# Editing a minibinder against a *Halorhodospira* gamma-glutamylcyclotransferase AIG2-like domain-containing protein

Target sequence: MQQRLFAYGTILAGADDPQVQAAIQRYTERVDDGWVPGRLYDLGPFPGAVPRLPRDTREAWVRGVILTVLDPRRVFRVLDPYEDCDPQRPRAGMYRREEVAVHPATDPDSPLTCQIYWINRVPPYARFVERGDWHRHVQARPAYASNTPGGGSR

Starting binder: MSLPRSLIRAILEFMTPHMLAQFLYAVGFPKDRVYDIMKEVKPDITFEEFEEAVRRAEALGYGKILRR

This is the structural model for those sequences.
């Protein structure tokens, strides 16, 4: 049974870890863009997503990429430590890995089961990312010394 | 750096010791600065927690690839 990974943050494009980059390049294949119900937060150097709760009144989505995982043991042996995720104690670290239904961009009514790294806690300083798109958010974050007036009070 | 000092501290304090050690190495700090920063940010960290976090980061290869 082939596993999938939904990557919404630094694993996808910005990891500075050569082992992470190699694992993604060698042992995953891009399937589609996708969306998952949840809230994305800007934690500074990296994002964190939390699942949508039934009590949430806001309909928020997290954008990412759906990857087929060709060798799950090799991939998660690298990614779990990178994400400070201990599968034996999922709440102890920064992130936990869980299954989630992801809506592919080209076929949103046919969700795919993927692994995702949810952040375990959201600190008070974290800023909500309204569009749920980390890559777009980082490129648009105001450079506080920018010539362009920042709209960064969201 | 342009970020407020209080925000930088909040970011670092939020991280677990494991993530903090990995992050500081990834940014490019040498081991002695990683140690100093972790003690400043987490003054109640035990010697064992500190050593485990640093050893784990080094075992994963952090601290060997310093530049981009």

All structures and binding outcomes here are computed predictions, with no experimental measurements behind them.

## Mutant 1: Ile11→Asp/Leu60→Ala

The starting binder served as the reference, the best design so far. Its Ile11, in helix 1, packed against target Pro45 and Tyr125. Its Leu60, in helix 4, lay against target Pro81 and made a backbone hydrogen bond to target Gln19.

The binder bearing Ile11→Asp/Leu60→Ala was predicted to stick to the target far worse than the reference, and could not be placed reliably. Burying a charge against two rings and shortening a hydrophobic side chain could each have been costly, but their effects were not separable.

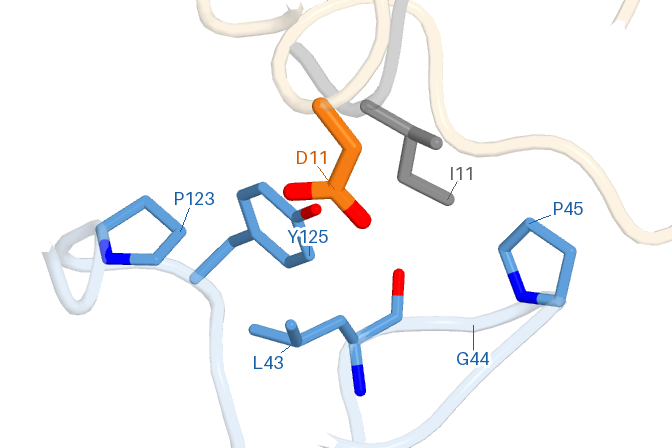
Ile11→Asp overlaid on the reference pose near target Pro45 and Tyr125, with the old side chain gray, the new one orange and target residues blue. Each close-up shows one of several predicted models, with close polar atoms joined by dashes; the discussion ignores those that don't recur across predictions.

## Mutant 2: Phe23→Ile

Binder Phe23, in helix 2, rested against target Pro45.

Predicted engagement of the target by the Phe23→Ile variant waned sharply, leaving no trustworthy binding arrangement. Aromatic faces pack well against proline rings, and a branched aliphatic side chain probably could not reproduce that fit.

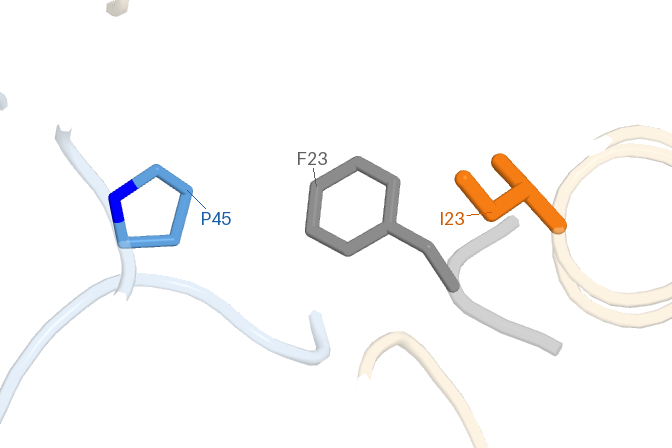
Phe23→Ile beside target Pro45.

## Mutant 3: Met19→Gln

Binder Met19, also in helix 2, packed against target Glu83, Asp84 and Met94.

Modeled next was Met19→Gln, which appeared to impair binding severely. No dependable complex emerged. Glutamine is about as long as methionine, so its polar amide was the likelier problem: despite the neighboring acids, this site seemed to call for nonpolar packing.

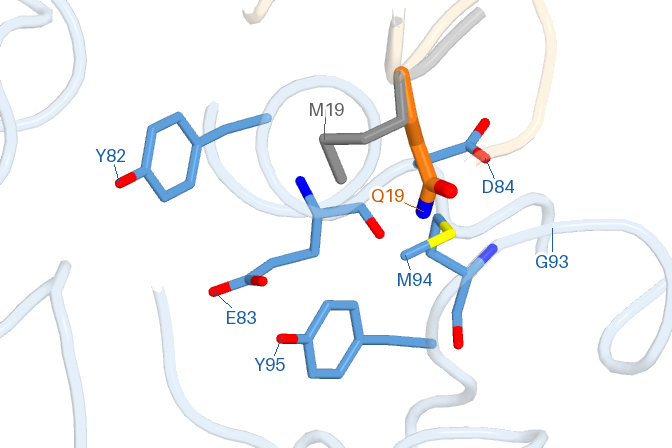
Met19→Gln overlaid on the reference pose near target Glu83, Asp84 and Met94.

## Mutant 4: Met19→Asp

The same methionine, lying against target Glu83, Asp84 and Met94, was changed to aspartate.

This binder was expected to hold the target much more weakly than the reference, and its placement was uncertain. Aspartate presumably gave up the packing on target Met94 while bringing a negative charge close to two acidic residues.

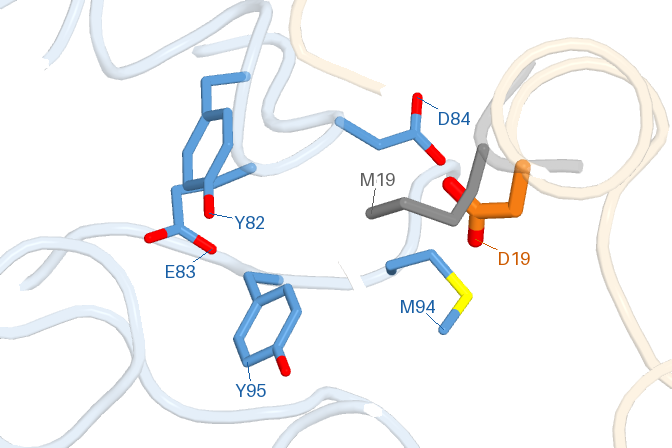
Met19→Asp overlaid on the reference pose near target Glu83, Asp84 and Met94.

## Mutant 5: Gln22→Phe/Ile65→Val

Binder Gln22, in helix 2, hydrogen-bonded to the backbone of target Pro81. Binder Ile65, in a loop, had no lasting contact with the target.

Computed engagement by the double variant waned. Phe22 packed against target Tyr82 in place of the hydrogen bond, and Val65 stayed off the interface. Elsewhere, binder His18 gained a hydrogen bond to target Asp84, and binder Met19 reached target Phe46. The added contacts may not have repaid the lost backbone bond, although an indirect effect of Val65 could not be excluded.

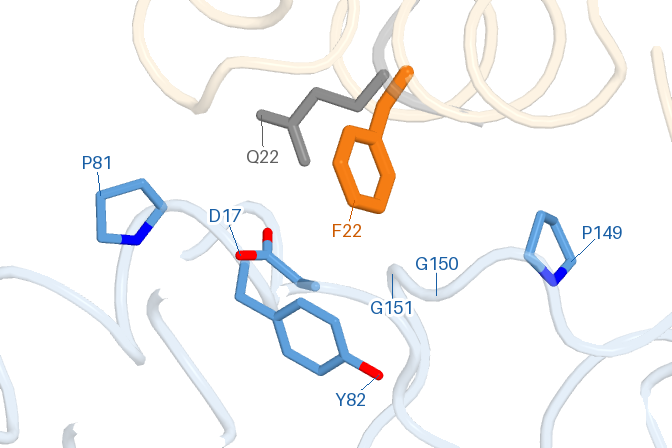
Gln22→Phe beside target Pro81 and Tyr82.

## Mutant 6: Ile11→Val/Arg68→Tyr

Binder Ile11 sat against target Pro45 and Tyr125, whereas Arg68, the binder's last residue, made no persistent target contact.

In the model, Ile11→Val/Arg68→Tyr appeared to impair binding greatly, and no credible docked position was found. Its interface location made Val11 the stronger suspect, but this pair alone could not establish that.

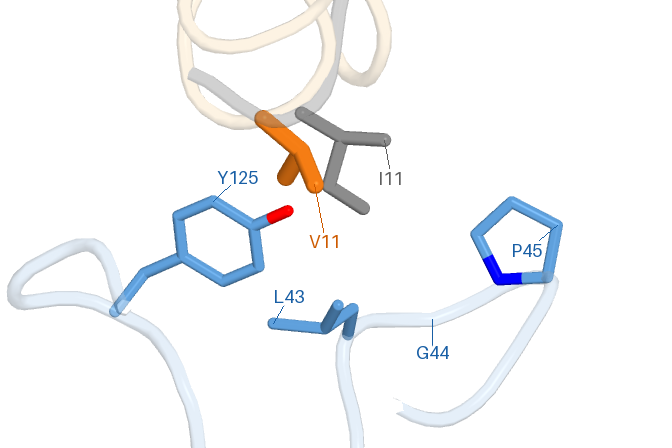
Ile11→Val overlaid on the reference pose near target Pro45 and Tyr125.

## Mutant 7: Phe14→Ala/Tyr62→Asp

Binder Phe14, in helix 1, nestled among target Met94, Ile119, Arg121, Pro123 and Tyr125. Binder Tyr62, in a loop, packed against target Asp17 and hydrogen-bonded to it.

The binder with both edits was predicted to stick far worse than the reference and had no reliable pose. Alanine would leave a largely hydrophobic pocket unfilled, and Asp62 could repel target Asp17. Either or both might have been responsible.

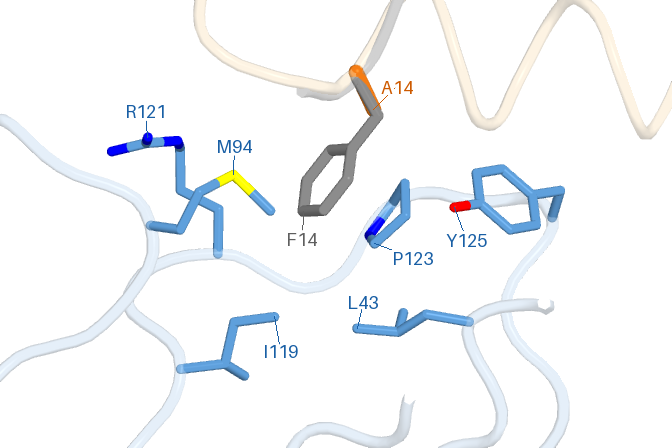
Phe14→Ala overlaid on the reference pose among target Met94, Ile119, Arg121, Pro123 and Tyr125.

## Mutant 8: Phe14→Gly

This single edit removed the binder ring that lay between target Met94, Ile119, Arg121, Pro123 and Tyr125.

Predicted engagement fell steeply, and the binder's position became unclear. A change at Phe14 was therefore enough to undo the modeled complex. Glycine probably emptied the pocket and may also have loosened the helix.

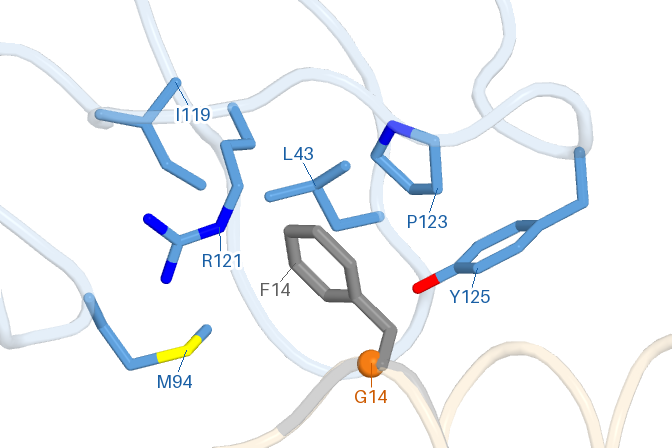
Phe14→Gly overlaid on the reference pose among target Met94, Ile119, Arg121, Pro123 and Tyr125.

## Mutant 9: Thr16→Ile

Binder Thr16, in the loop between helices 1 and 2, hydrogen-bonded to target Asp84 and packed against target Gly93 and Met94.

When modeled, Thr16→Ile appeared to damage binding badly, with no convincing complex. Isoleucine keeps threonine's branching but replaces its hydroxyl with a larger nonpolar group, which likely cost the hydrogen bond and crowded the site.

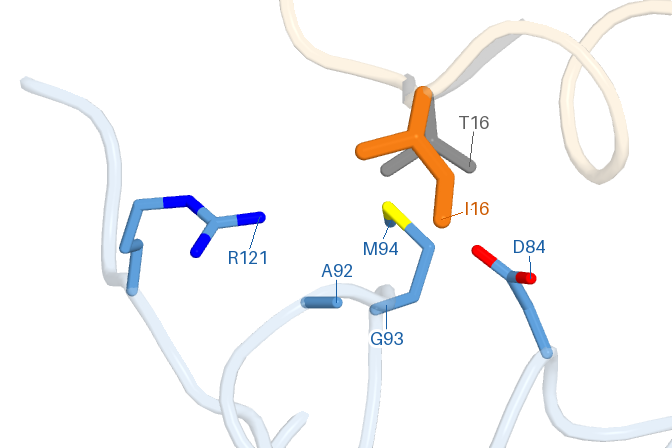
Thr16→Ile overlaid on the reference pose near target Asp84, Gly93 and Met94.

## Mutant 10: Ile11→Val

Binder Ile11, the partner of target Pro45 and Tyr125, was shortened by one carbon, this time with Arg68 retained.

The resulting binder was predicted to adhere far worse than the reference, again without a dependable placement. Val11 alone thus sufficed for a loss like that of mutant 6. The site seemed to require a close fit as well as hydrophobicity.

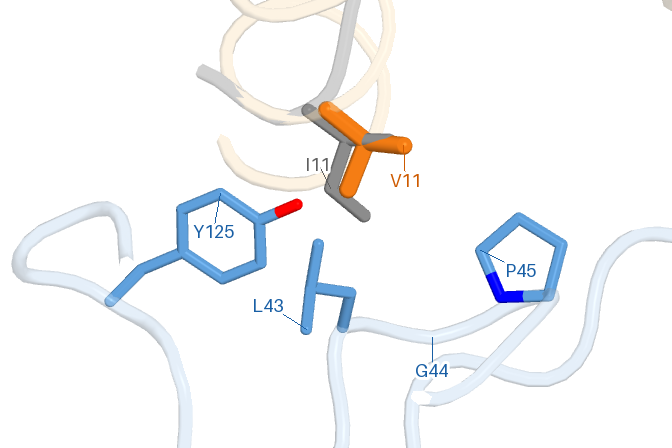
Ile11→Val beside target Pro45 and Tyr125.

## Mutant 11: Phe23→Val

Binder Phe23, whose ring met target Pro45, was replaced with valine.

Modeled engagement by this variant weakened. Val23 made no stable target contact. Binder Met19 left target Asp84 and picked up target Phe46, binder His18 hydrogen-bonded to target Asp84, and the backbone of binder Ala59 bonded to target Gln19. These shifts apparently did not make up for the missing ring. The contacts did not explain why valine was less damaging than isoleucine.

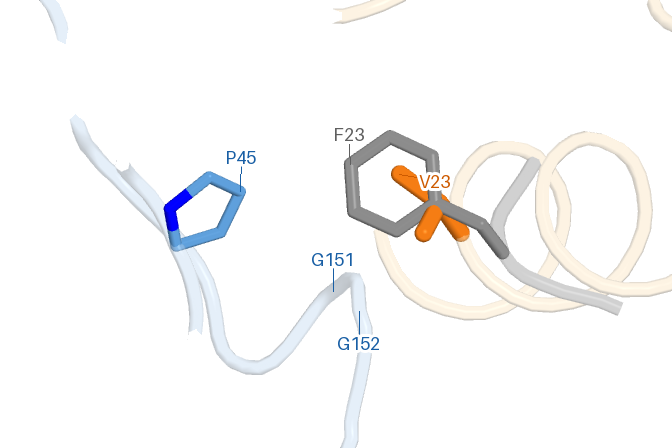
Phe23→Val beside target Pro45.

## Mutant 12: Phe14→Trp

A larger aromatic replaced binder Phe14 in the pocket formed by target Met94, Ile119, Arg121, Pro123 and Tyr125.

The calculation suggested that Phe14→Trp greatly impaired binding, and it gave no trustworthy pose. The indole was probably too bulky or wrongly shaped. Together with the glycine result, this pointed to a pocket closely matched to phenylalanine.

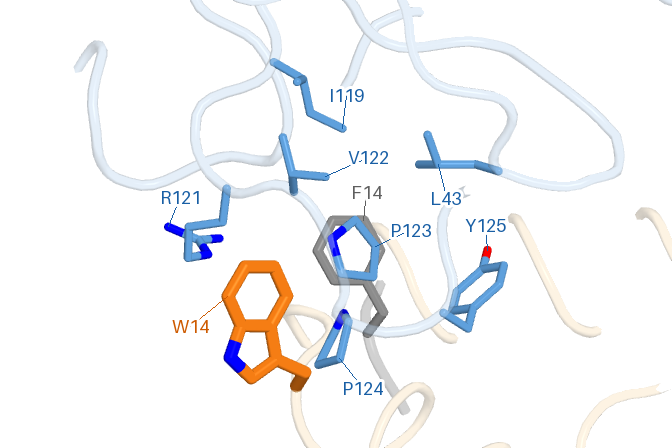
Phe14→Trp beside target Ile119, Arg121, Pro123 and Tyr125.

## Mutant 13: His18→Asn

Binder His18, in helix 2, only grazed target Asp84.

The binder bearing His18→Asn was predicted to stick to the target better than the reference. Asn18 hydrogen-bonded to target Asp84, and its compact amide may have presented a donor to that acid more comfortably than histidine did. The bond was unlikely to be the whole explanation, since His18 had also formed one in mutants 5 and 11. This design became the reference.

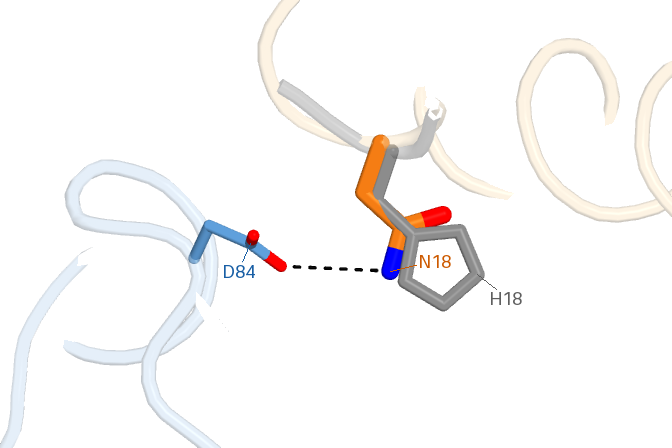
His18→Asn beside target Asp84.

## Mutant 14: Ser2→Asn/Met19→Phe

Both edits were made on the Asn18 reference. Binder Ser2, in the N-terminal loop, had no consistent target contact, while binder Met19 packed against target Glu83, Asp84 and Met94.

Predicted engagement by this variant intensified. Phe19 kept the methionine's partners and added target Phe46 and Tyr95, while Asn2 remained away from the target. The binder shifted its pose, regaining the starting design's hydrogen bond from its Arg56 to the backbone of target Pro81 and losing the packing of its Tyr62 on target Asp17.

A broad nonpolar ring filling the site more fully was a plausible cause, consistent with the glutamine and aspartate results, but neither edit was tested alone. Both were carried forward with Asn18 as the new reference.

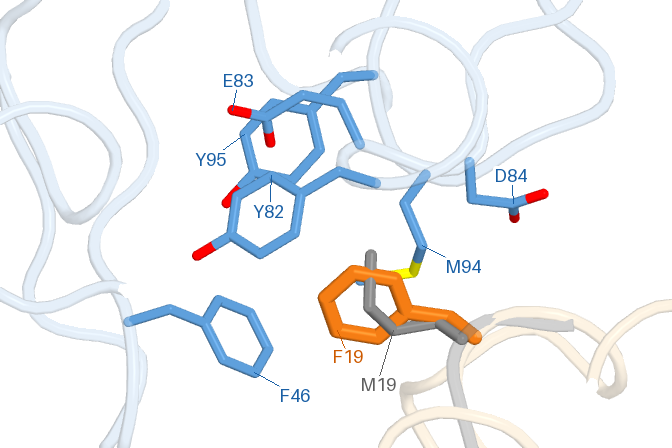
Met19→Phe among target Phe46, Glu83, Asp84, Met94 and Tyr95.

## Mutant 15: Met1→Gln

In the updated reference, binder Met1 packed against target Pro142 and shared a backbone-to-backbone hydrogen bond with target Ala145.

As modeled, Met1→Gln appeared to leave binding essentially unaffected. Gln1 only brushed target Pro142, Ala143 and Tyr144, and binder Phe14 gained packing against target Leu43. The terminal contacts may have contributed little, or the new contact may have offset their loss. The reference kept Met1.

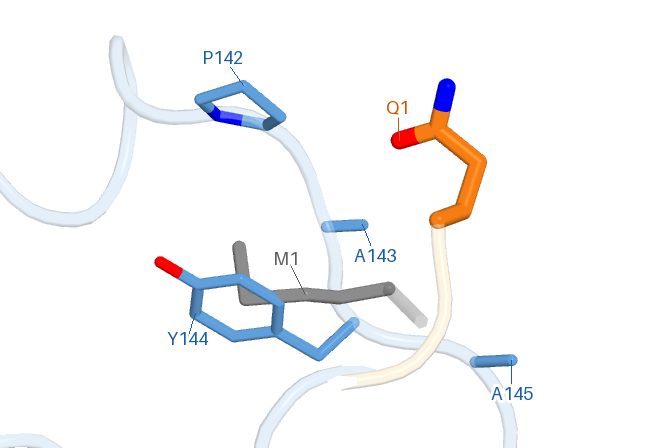
Met1→Gln beside target Pro142, Ala143, Tyr144 and Ala145.

## Mutant 16: Met15→Thr

Binder Met15, in the loop after helix 1, lay against target Phe46.

The threonine-bearing binder was expected to stick far worse than the reference and could not be docked with confidence. Methionine's long, flexible side chain suits an aromatic face, and the short, polar threonine probably could not cover it.

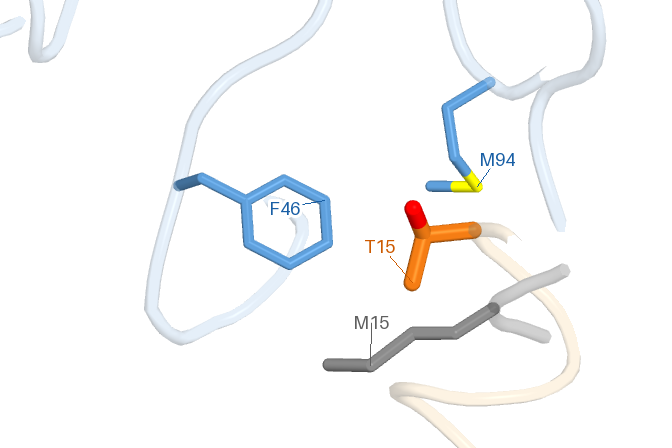
Met15→Thr overlaid on the reference pose near target Phe46 and Met94.

## Mutant 17: Ile11→Tyr

Binder Ile11, still packed against target Pro45 and Tyr125, was exchanged for a large aromatic residue.

Computed engagement waned markedly. Yet Tyr11 kept both partners and added target Leu43 and Gly44, while binder Phe19 also touched target Arg154. The wider contacts did not account for the loss. The ring may have strained a site that suited isoleucine's shape, which would agree with the poor tolerance of valine.

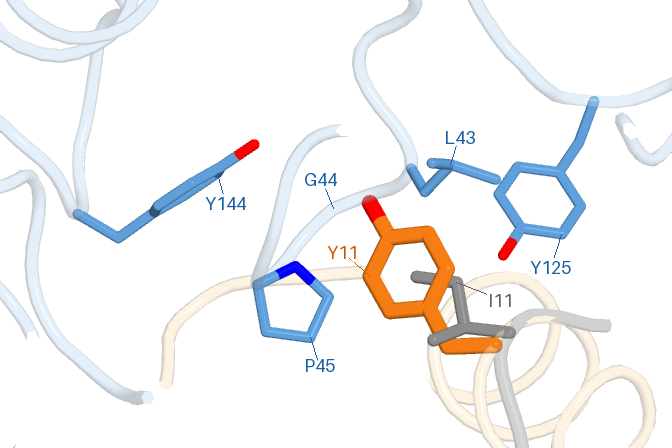
Ile11→Tyr among target Leu43, Gly44, Pro45 and Tyr125.

## Mutant 18: Phe19→Tyr/Gln22→Glu

Binder Phe19 packed against target Phe46, Glu83, Asp84, Met94 and Tyr95, and binder Gln22 hydrogen-bonded to the backbone of target Pro81.

Modeled together, Phe19→Tyr/Gln22→Glu appeared to impair binding profoundly, leaving no reliable complex. Tyrosine may have pushed a hydroxyl into a snug site, and charged glutamate cannot donate a hydrogen bond to a backbone carbonyl as glutamine can. Neither edit could be singled out, and the reference stood.

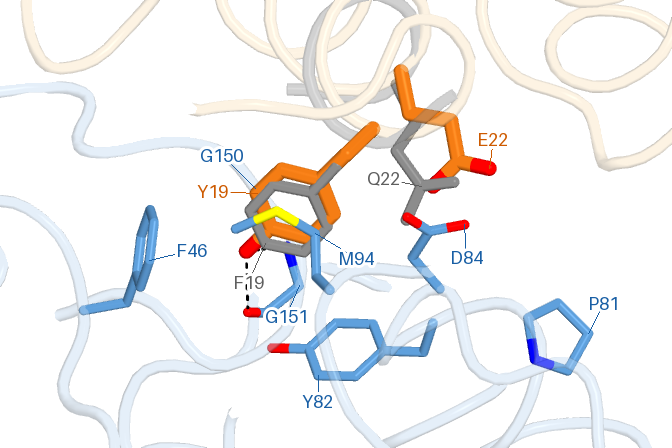
Phe19→Tyr/Gln22→Glu near target Phe46, Pro81, Tyr82, Asp84 and Met94.

## The final design

The best design was mutant 14, carrying Ser2→Asn/His18→Asn/Met19→Phe. It had a confidently modeled interface and was predicted to bind far better than the starting binder. The Asn18 hydrogen bond seen in mutant 13 was not among its steady contacts.

Final binder: MNLPRSLIRAILEFMTPNFLAQFLYAVGFPKDRVYDIMKEVKPDITFEEFEEAVRRAEALGYGKILRR

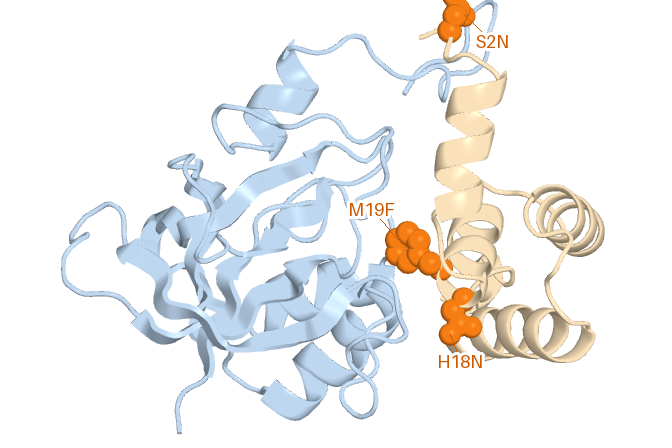
The final complex, with the target pale blue, the binder pale orange and the side chains that differ from the start as orange spheres.

## What this target wants from a binder

The predictions favored closely fitted nonpolar side chains at the center of the interface: binder Ile11 against target Pro45 and Tyr125, Phe14 in the pocket around target Met94, Ile119, Arg121 and Pro123, Met15 on target Phe46, and aromatic Phe23 on target Pro45. At binder position 19, methionine served, and phenylalanine, tested alongside Asn2, did better while reaching target Phe46 and Tyr95.

They also favored hydrogen-bond donors around target Asp84 and the backbone of target Pro81. Binder Thr16 was worth keeping, Asn18 was preferred to histidine, and Gln22 looked useful, though it was changed only in pairs. Binder Arg56, which formed a salt bridge with target Asp84, was never edited, and the roles of binder Leu60 and Tyr62 were not isolated. Binder position 1 tolerated glutamine.

The predictions argued against shrinking or enlarging binder residues 11 and 14, placing short or polar side chains at 15 and 19, removing the hydroxyl at 16, or trading the ring at 23 for a branched aliphatic group. Extra contacts alone did not ensure better predicted binding, and matching each site's shape and polarity appeared to matter more.